# Refining a nanobody against a FimD/PapC C-terminal domain

The target is a FimD/PapC C-terminal domain-containing protein from Enterobacteriaceae, and the sequence used may be just one domain of it.

Target sequence: MADFNTRVGRRVLMTLLYRGLPVPFGAEAKLKEGGSGIVGDDGQVYLTGVPEEGEISVAWSGAKQCTVHYHLAEQPEGASIIMQEEECH

The binder is a nanobody (VHH) of 122 residues.

Starting sequence: QVQLQESGGGLVQAGGSLRLSCAASGTTISNYILGWYRQAPGKEREFVATITRSGRTYYADSVKGRFTISRDNAKNTVYLQMNSLKPEDTAVYYCAVFNPYSPYYYDDADYWGQGTQVTVSS

Modelled complex:
Amino acid sequence: MADFNTRVGRRVLMTLLYRGLPVPFGAEAKLKEGGSGIVGDDGQVYLTGVPEEGEISVAWSGAKQCTVHYHLAEQPEGASIIMQEEECH
Amino acid sequence: QVQLQESGGGLVQAGGSLRLSCAASGTTISNYILGWYRQAPGKEREFVATITRSGRTYYADSVKGRFTISRDNAKNTVYLQMNSLKPEDTAVYYCAVFNPYSPYYYDDADYWGQGTQVTVSS
């Protein structure tokens, strides 16, 4: 049985919130493992290769502004993208 | 001159419902994130709910499942439907308008309402 969880990771559409507000359009979300995404409308960022739990640094204007500590929720069998809200601190 | 005017507050028994309205003038709300905040005596103002330009909603844990924020861009108004009210919900409720491109976006709202008192008796 091959286990590719740490190498393949999950596909996640995260909604990032800071103090009850969406993180702004254009912010960069970086996984500790090196993947990244750009935050779109309503604080949403699409990330691939996401470990089951970890840390994401979120910055806008090129500076670190907040950090997400996440644990991916279980999804129904067959779900291809995890959709999850996260508080950024 | 931008004004936000809350209405719909008052005294209600625990378990009851109220609907707050906040009408804006001097600006159009369609391009903004809208929110409701509350402040109980002697406490800091706290987040209750926000609604984005696209209609996504976010709630404080203490109100999830009981409160619903909505917006009506044609009437330039944001609403807070409050069901299953508890004495702990007693506070002055403020509506707020946020421009996500403002340099002060996370520090303060662009505009605040005057506040409306909600009192929930046991």

The site includes the target's loop from Arg19 to Phe25, another loop residue, Asp42, and nearby strands bearing Leu17, Tyr18, Trp60, Lys64 and Glu85. Numbering is sequential along each chain and follows no antibody scheme. Nothing here has been tested at the bench: structures and effects on binding are all model predictions.

Each candidate is made from the running best and compared with it. Mutations always refer to the binder.

## CDR3 and CDR2 across the site

The first candidate carries p.Tyr105Trp in CDR3, where the tyrosine rests on the target's Leu21 and Pro24 and hydrogen-bonds to the backbone of Pro22. Predicted affinity is much higher, and this becomes the running best. The tryptophan lies against a different patch, the target's Tyr18, Trp60 and Lys64, and several CDR2 contacts shift. In this version of the loop, the larger ring probably finds more surface to bury.

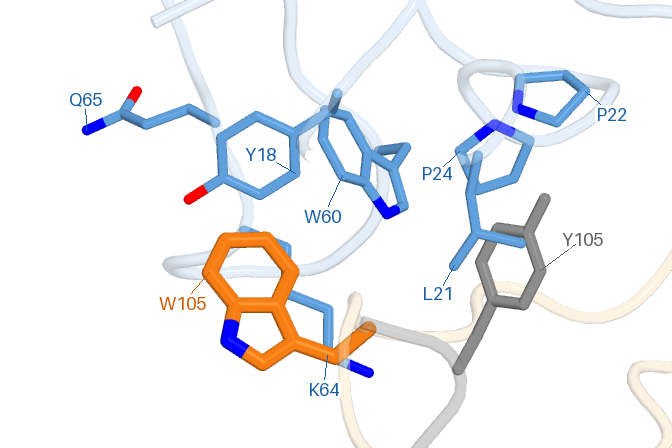
The p.Tyr105Trp mutation (old side chain gray, new one orange) with target residues in blue, including Tyr18, Leu21, Pro24, Trp60 and Lys64. In every panel, a dashed line is a polar contact in that particular model; some don't hold up in repeat predictions, and the text doesn't count them.

In CDR2, p.Ser54Tyr replaces a serine that hydrogen-bonds to the target's Asp42. The change is expected to hurt and is dropped. The ring touches the target's Asp41 and Asp42 without that bond, and binder Tyr58 loses its bond to target Glu85. A small hydroxyl seems a better partner for this acidic spot.

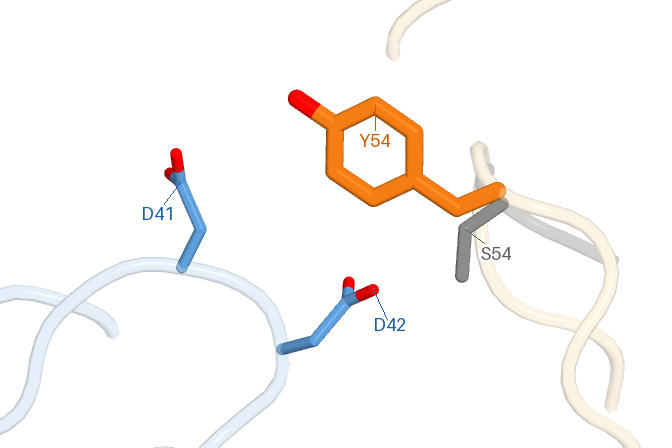
The p.Ser54Tyr mutation beside target Asp41 and Asp42.

The next candidate combines p.Arg53Ala, p.Tyr58Phe, p.Trp105Tyr and p.Tyr106Pro. Beforehand, Arg53 grazes target Asp41, and Tyr58 touches target Leu17 and hydrogen-bonds to Glu85. Trp105 occupies its new patch, while Tyr106 contacts target Tyr18 and Arg19, hydrogen-bonding to the latter. The set is computed to be favorable, and all four mutations enter the running best.

Ala53 makes no lasting contact, and Phe58 covers the target's Thr15, Leu17, Pro22 and Glu85. Tyr105 regains its original contacts, Pro106 nestles among target Tyr18, Leu21, Pro24 and Trp60, and binder Asp107 forms a salt bridge with target Lys64. Better nonpolar packing may explain the gain, but no single mutation can be credited.

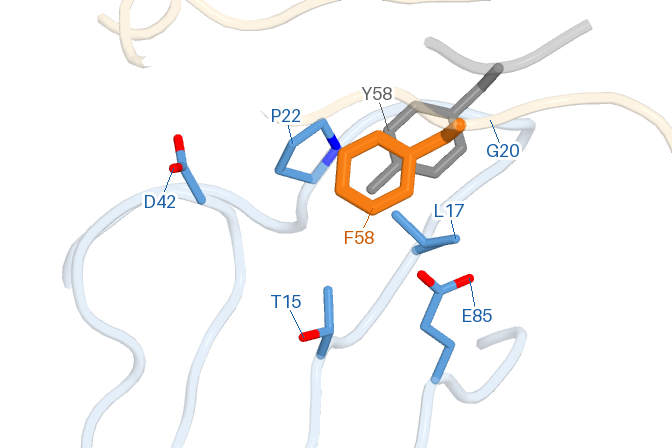
The p.Tyr58Phe mutation with target Thr15, Leu17, Pro22 and Glu85.

Another set comprises p.Thr50Arg, p.Phe98Gly, p.Pro103Asn and p.Tyr105Met. Thr50 in CDR2 hydrogen-bonds to the backbone of target Gly20. In CDR3, Phe98 leans on target Leu21, Pro103 has no persistent partner, and Tyr105 holds the target's Leu21 to Pro24 stretch. Predicted affinity is far lower, so the set is discarded. The model cannot place this binder reliably. Losing two rings while crowding position 50 is a plausible cause, though the effects cannot be separated.

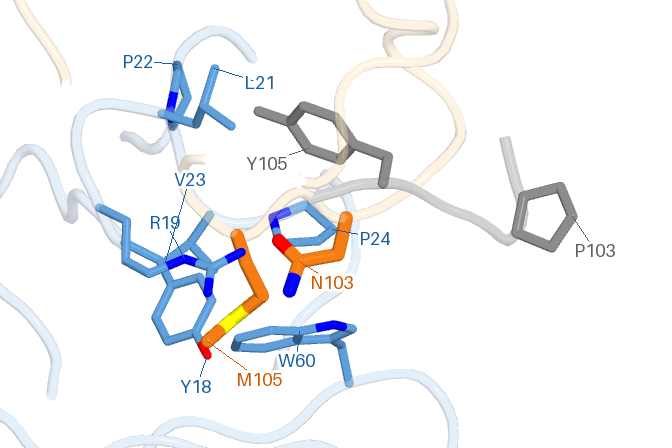
The p.Tyr105Met and p.Pro103Asn mutations, laid onto the earlier design's pose, near target Leu21, Pro22, Pro24 and Trp60.

With p.Asp107Asn, CDR3 changes a residue that salt-bridges to target Lys64 and hydrogen-bonds through its backbone to target Arg19. This is predicted to be tolerated, with no gain, and Asp107 stays. The asparagine only brushes target Tyr18. The lost bonds apparently add little, as is common when water can compete for polar groups.

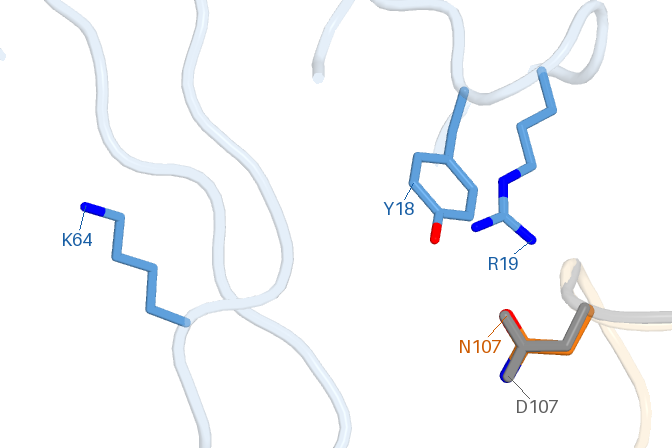
The p.Asp107Asn mutation with target Tyr18, Arg19 and Lys64.

The mutation p.Phe58Tyr restores a hydroxyl to the ring covering target Thr15, Leu17, Pro22 and Glu85. Predicted affinity is about the same, and Phe58 remains. The tyrosine still touches the target's Leu17 and Glu85, so either ring seems to serve. By itself, p.Tyr58Phe is therefore an unlikely source of the earlier gain.

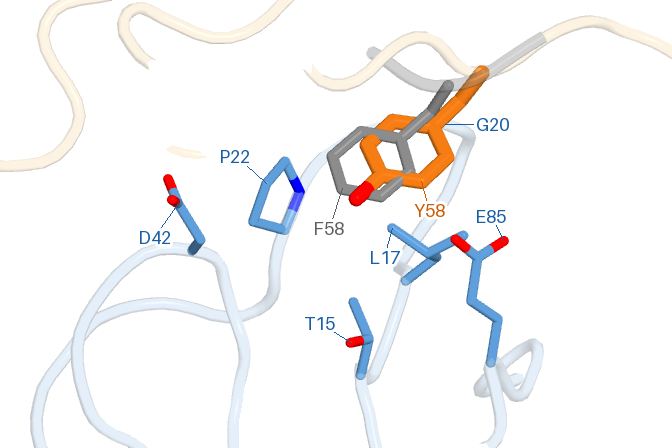
The p.Phe58Tyr mutation with target Thr15, Leu17, Pro22 and Glu85.

Next come p.Thr50His, p.Thr52Arg, p.Ser54Asn and p.Phe98Val together. Thr50 bonds to the backbone of target Gly20, Thr52 and Ser54 meet target Asp42, and Phe98 touches target Leu21. The combination is predicted to be severely damaging and is set aside. No trustworthy binding geometry emerges. Three small CDR2 residues grow at once and may no longer fit, but the shrinking of position 98 could also contribute.

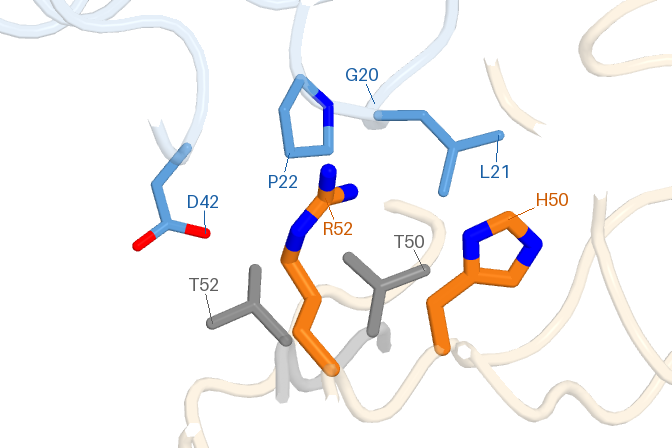
The p.Thr52Arg and p.Thr50His mutations near target Gly20, Leu21, Pro22 and Asp42.

## The binder residues around the target's Gly20 loop

Now p.Tyr105Trp is applied to the current running best, whose tyrosine lies on target Leu21 and Pro24 and bonds to the Pro22 backbone. This time it is expected to hurt greatly, and Tyr105 stays. The tryptophan remains on target Leu21 and Pro24 and makes a backbone hydrogen bond to Lys64, but the Pro22 bond is gone and binder Pro106 loses target Leu21. With proline next door, the ring may be unable to reach the patch it used before. A mutation's value depends on the sequence around it.

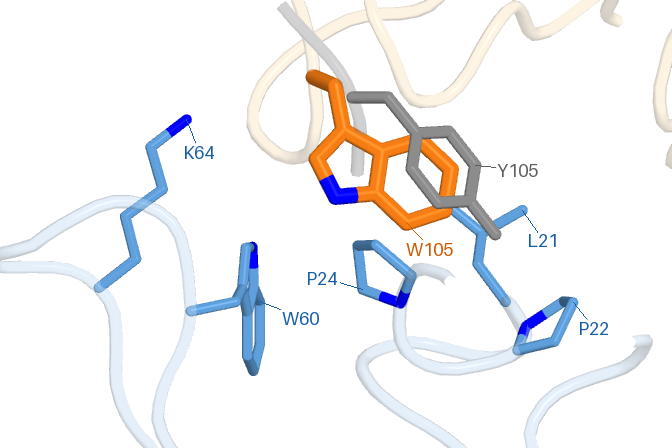
The p.Tyr105Trp mutation with target Leu21, Pro22, Pro24, Trp60 and Lys64.

In p.Phe58Lys, a charged chain replaces the ring spanning target Thr15, Leu17, Pro22 and Glu85. The swap is computed to be unfavorable and is not kept. The lysine still touches target Leu17 and forms salt bridges with Glu85 and Glu87, but these seem not to repay the loss of a broad, flat packing surface.

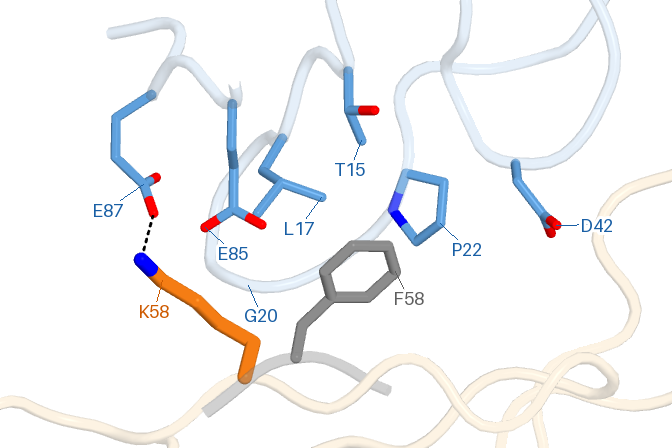
The p.Phe58Lys mutation with target Leu17, Pro22, Glu85 and Glu87.

The following candidate joins p.Tyr32Asn, p.Ala53Arg, p.Phe58Tyr and p.Pro106Leu. Tyr32 in CDR1 and Ala53 have no regular target partner, Phe58 covers the patch around target Leu17, and Pro106 sits among target Tyr18, Leu21, Pro24 and Trp60. Predicted affinity falls steeply, and the running best stands. Asn32 and Arg53 also lack partners, Tyr58 loses only target Pro22, and Leu106 keeps the proline's neighbors, so contacts explain little. Since p.Phe58Tyr alone is neutral, suspicion falls on the other mutations or their combination.

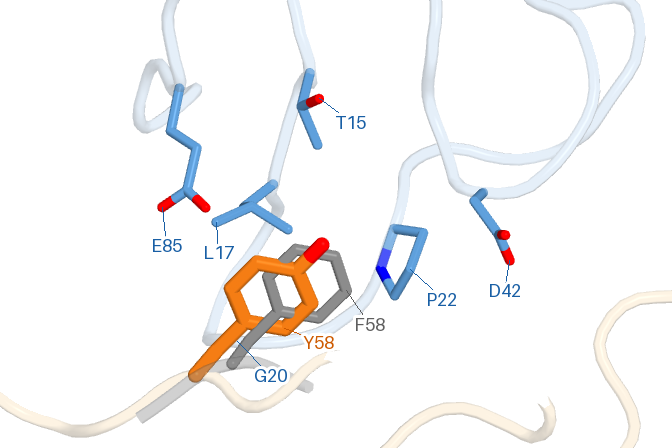
The p.Phe58Tyr mutation near target Thr15, Leu17, Pro22 and Glu85.

The mutation p.Thr50Ser trims a methyl group from the residue bonded to the backbone of target Gly20. It is predicted to be advantageous and joins the running best. The serine keeps the bond, and binder Tyr105 now also lies against target Pro22. The smaller side chain may let the target loop settle closer.

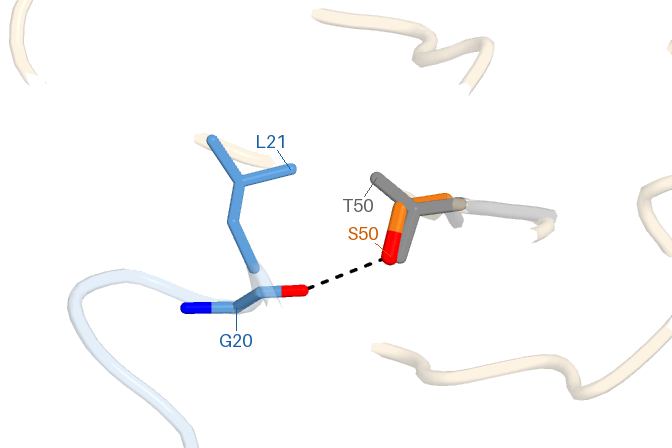
The p.Thr50Ser mutation beside target Gly20 and Leu21.

## CDR3 and the surface around the target's Pro24

With p.Pro106Phe, an aromatic ring replaces the proline among target Tyr18, Leu21, Pro24 and Trp60. Predicted affinity is much lower, and the proline stays. Phenylalanine touches the same residues, but binder Tyr101 loses a hydrogen bond to target Asp41, and Tyr105 loses its packing against target Pro22. The disturbed neighbors suggest a change in loop shape.

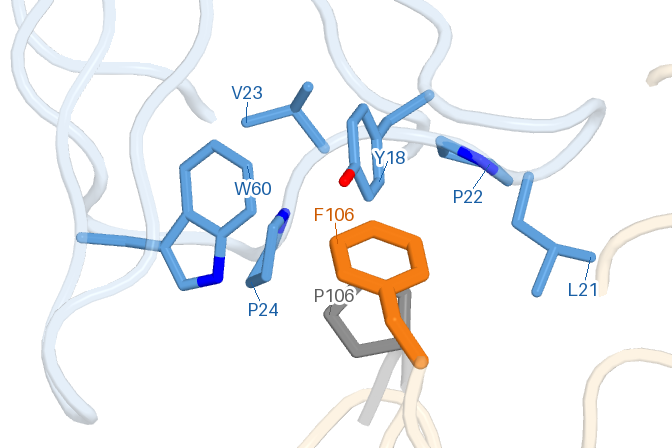
The p.Pro106Phe mutation with target Tyr18, Leu21, Pro24 and Trp60.

The mutation p.Pro106Ile puts a branched side chain in the same nonpolar setting. It is computed to be strongly unfavorable and is dropped. Isoleucine keeps the proline's partners, yet the same neighboring contacts vanish, along with that between binder Tyr101 and target Phe25. Proline restricts its own backbone, which may hold this version of CDR3 in a way that hydrophobicity alone cannot.

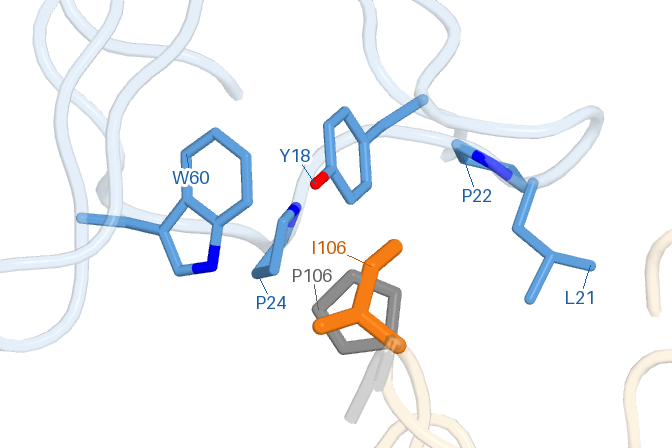
The p.Pro106Ile mutation with target Tyr18, Leu21, Pro24 and Trp60.

Next, p.Tyr105His alters the ring that covers target Leu21, Pro22 and Pro24 and bonds to the Pro22 backbone. The model expects this to hurt badly, so it is not adopted. Histidine keeps target Leu21 and Pro24 but leaves Pro22, probably because it is too short. New backbone bonds to target Trp60 and a salt bridge from binder Asp107 to target Arg19 do not appear to compensate.

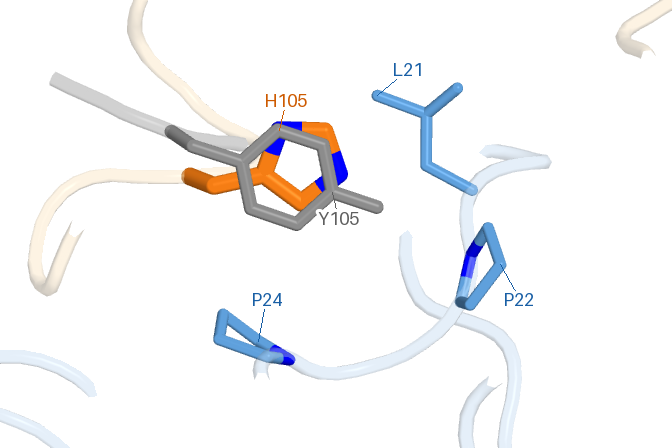
The p.Tyr105His mutation with target Leu21, Pro22 and Pro24.

In p.Tyr105Arg, that same tyrosine on the target loop gives way to a long, charged chain. The result is predicted to be highly damaging, and Tyr105 remains. Arginine finds no stable contact, binder Pro106 leaves target Pro24 and Trp60, and the salt bridge to target Lys64 breaks. A flexible cation seems poorly suited to this nonpolar surface.

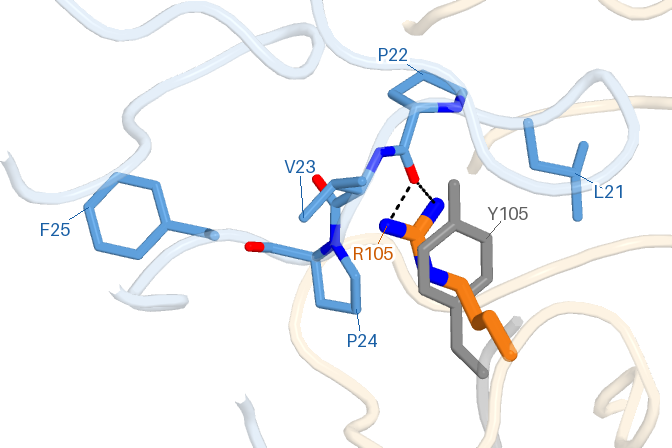
The p.Tyr105Arg mutation with the target stretch from Leu21 to Phe25.

The mutation p.Asp107Leu removes the charge paired with target Lys64. Predicted affinity hardly moves, and the running best is unchanged. Leucine rests on target Tyr18 instead, while binder Tyr101 loses its bond to target Asp41. As with asparagine, the salt bridge looks dispensable.

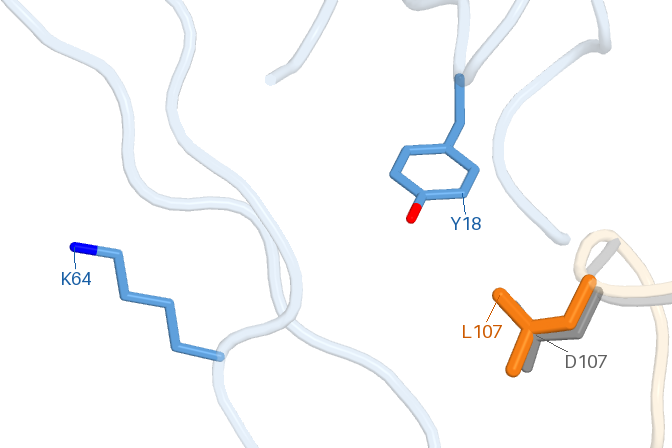
The p.Asp107Leu mutation with target Tyr18 and Lys64.

Elsewhere in CDR3, p.Tyr101Leu replaces a ring that touches target Phe25 and hydrogen-bonds to Asp41. It is predicted to be tolerated but no better, so Tyr101 is retained. Leucine makes no lasting contact, and binder Tyr105 loses its packing against target Pro22. These contacts apparently contribute little, so their loss is unlikely to explain the results at position 106.

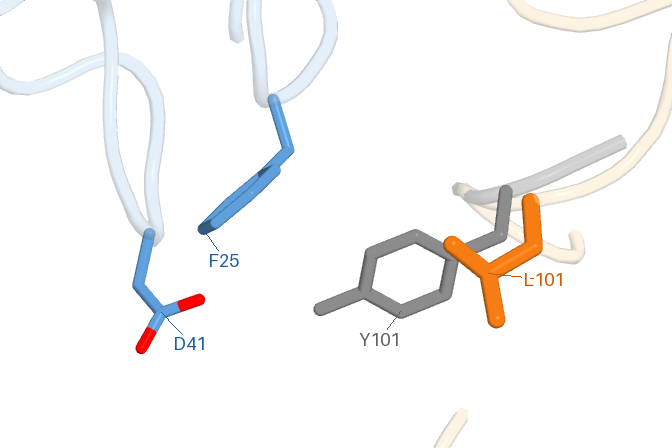
The p.Tyr101Leu mutation with target Phe25 and Asp41.

## All three CDRs

A further candidate combines p.Tyr32Asn, p.Ser50Thr, p.Phe58Tyr and p.Pro106Leu. Tyr32 has no regular partner, Ser50 bonds to target Gly20, Phe58 covers the patch around target Leu17, and Pro106 sits by target Tyr18 and Trp60. Predicted affinity is far lower, and none is kept. The new residues preserve their predecessors' contacts, although binder Arg56 and Tyr101 lose hydrogen bonds to target Thr15 and Asp41, respectively. Undoing the serine and removing the proline are both plausible causes, but neither is isolated here.

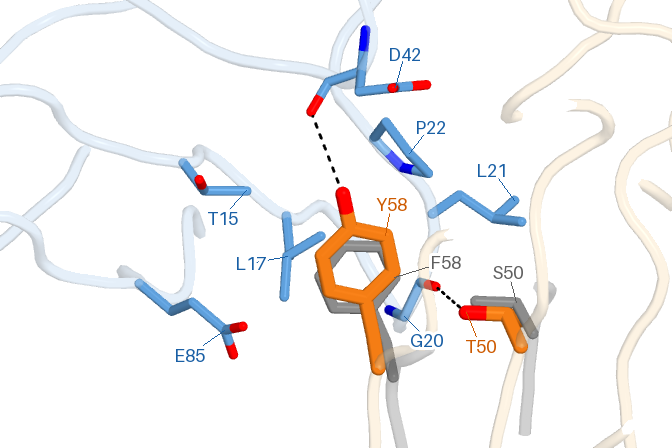
The p.Phe58Tyr and p.Ser50Thr mutations with target Leu17, Gly20, Pro22 and Glu85.

The mutation p.Tyr105Ile replaces the tyrosine on target Leu21, Pro22 and Pro24 with an aliphatic residue. This is computed to be very unfavorable and is rejected. Isoleucine reaches only target Leu21, and binder Pro106 shifts from target Pro24 and Trp60 to Arg19. Nonpolar character alone seems insufficient without tyrosine's shape and hydroxyl.

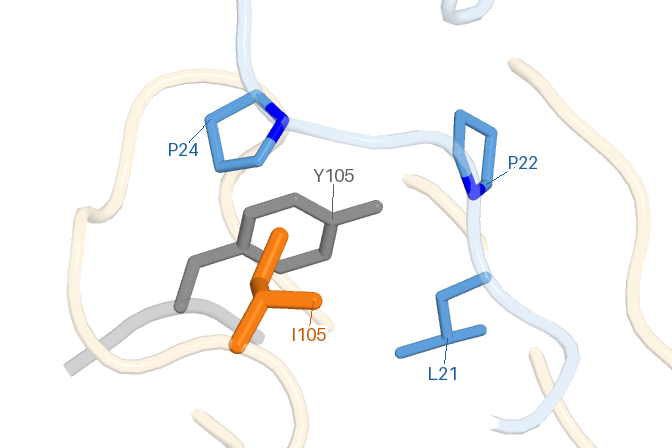
The p.Tyr105Ile mutation with target Leu21, Pro22 and Pro24.

## The interface as a whole

The best design overall carries p.Thr50Ser, p.Arg53Ala, p.Tyr58Phe and p.Tyr106Pro, with position 105 back at its original tyrosine. Its predicted affinity is much higher than that of the starting nanobody, and its interface is modelled with confidence.

Final sequence: QVQLQESGGGLVQAGGSLRLSCAASGTTISNYILGWYRQAPGKEREFVASITASGRTFYADSVKGRFTISRDNAKNTVYLQMNSLKPEDTAVYYCAVFNPYSPYYPDDADYWGQGTQVTVSS

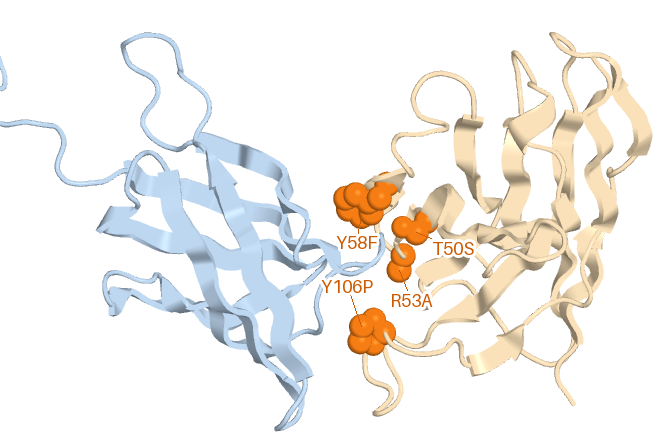
The whole final complex, with the target pale blue, the binder pale orange and side chains that differ from the start shown as orange spheres.

The predictions favor a binder that closely surrounds the target's Gly20 to Pro24 loop. In CDR3, they favor Tyr105, which covers the loop's nonpolar residues and bonds to its backbone, next to a compact, rigid Pro106 reaching target Tyr18 and Trp60. Tryptophan at 105 is expected to help only in the starting context, where position 106 is tyrosine.

In CDR2, the predictions favor small hydroxyl residues, Ser50 for the backbone of target Gly20 and Ser54 for target Asp42, with an aromatic ring, either Phe or Tyr, at 58 over target Leu17. Binder Ile33, Phe47, Thr52 and Phe98 also line the site, but none is tested alone. Positions 101 and 107 look permissive despite their contacts.

The changes to avoid, by these predictions, are replacing either member of the Tyr105 and Pro106 pair, adding bulk at 54 and probably at 50, and trading the ring at 58 for salt bridges.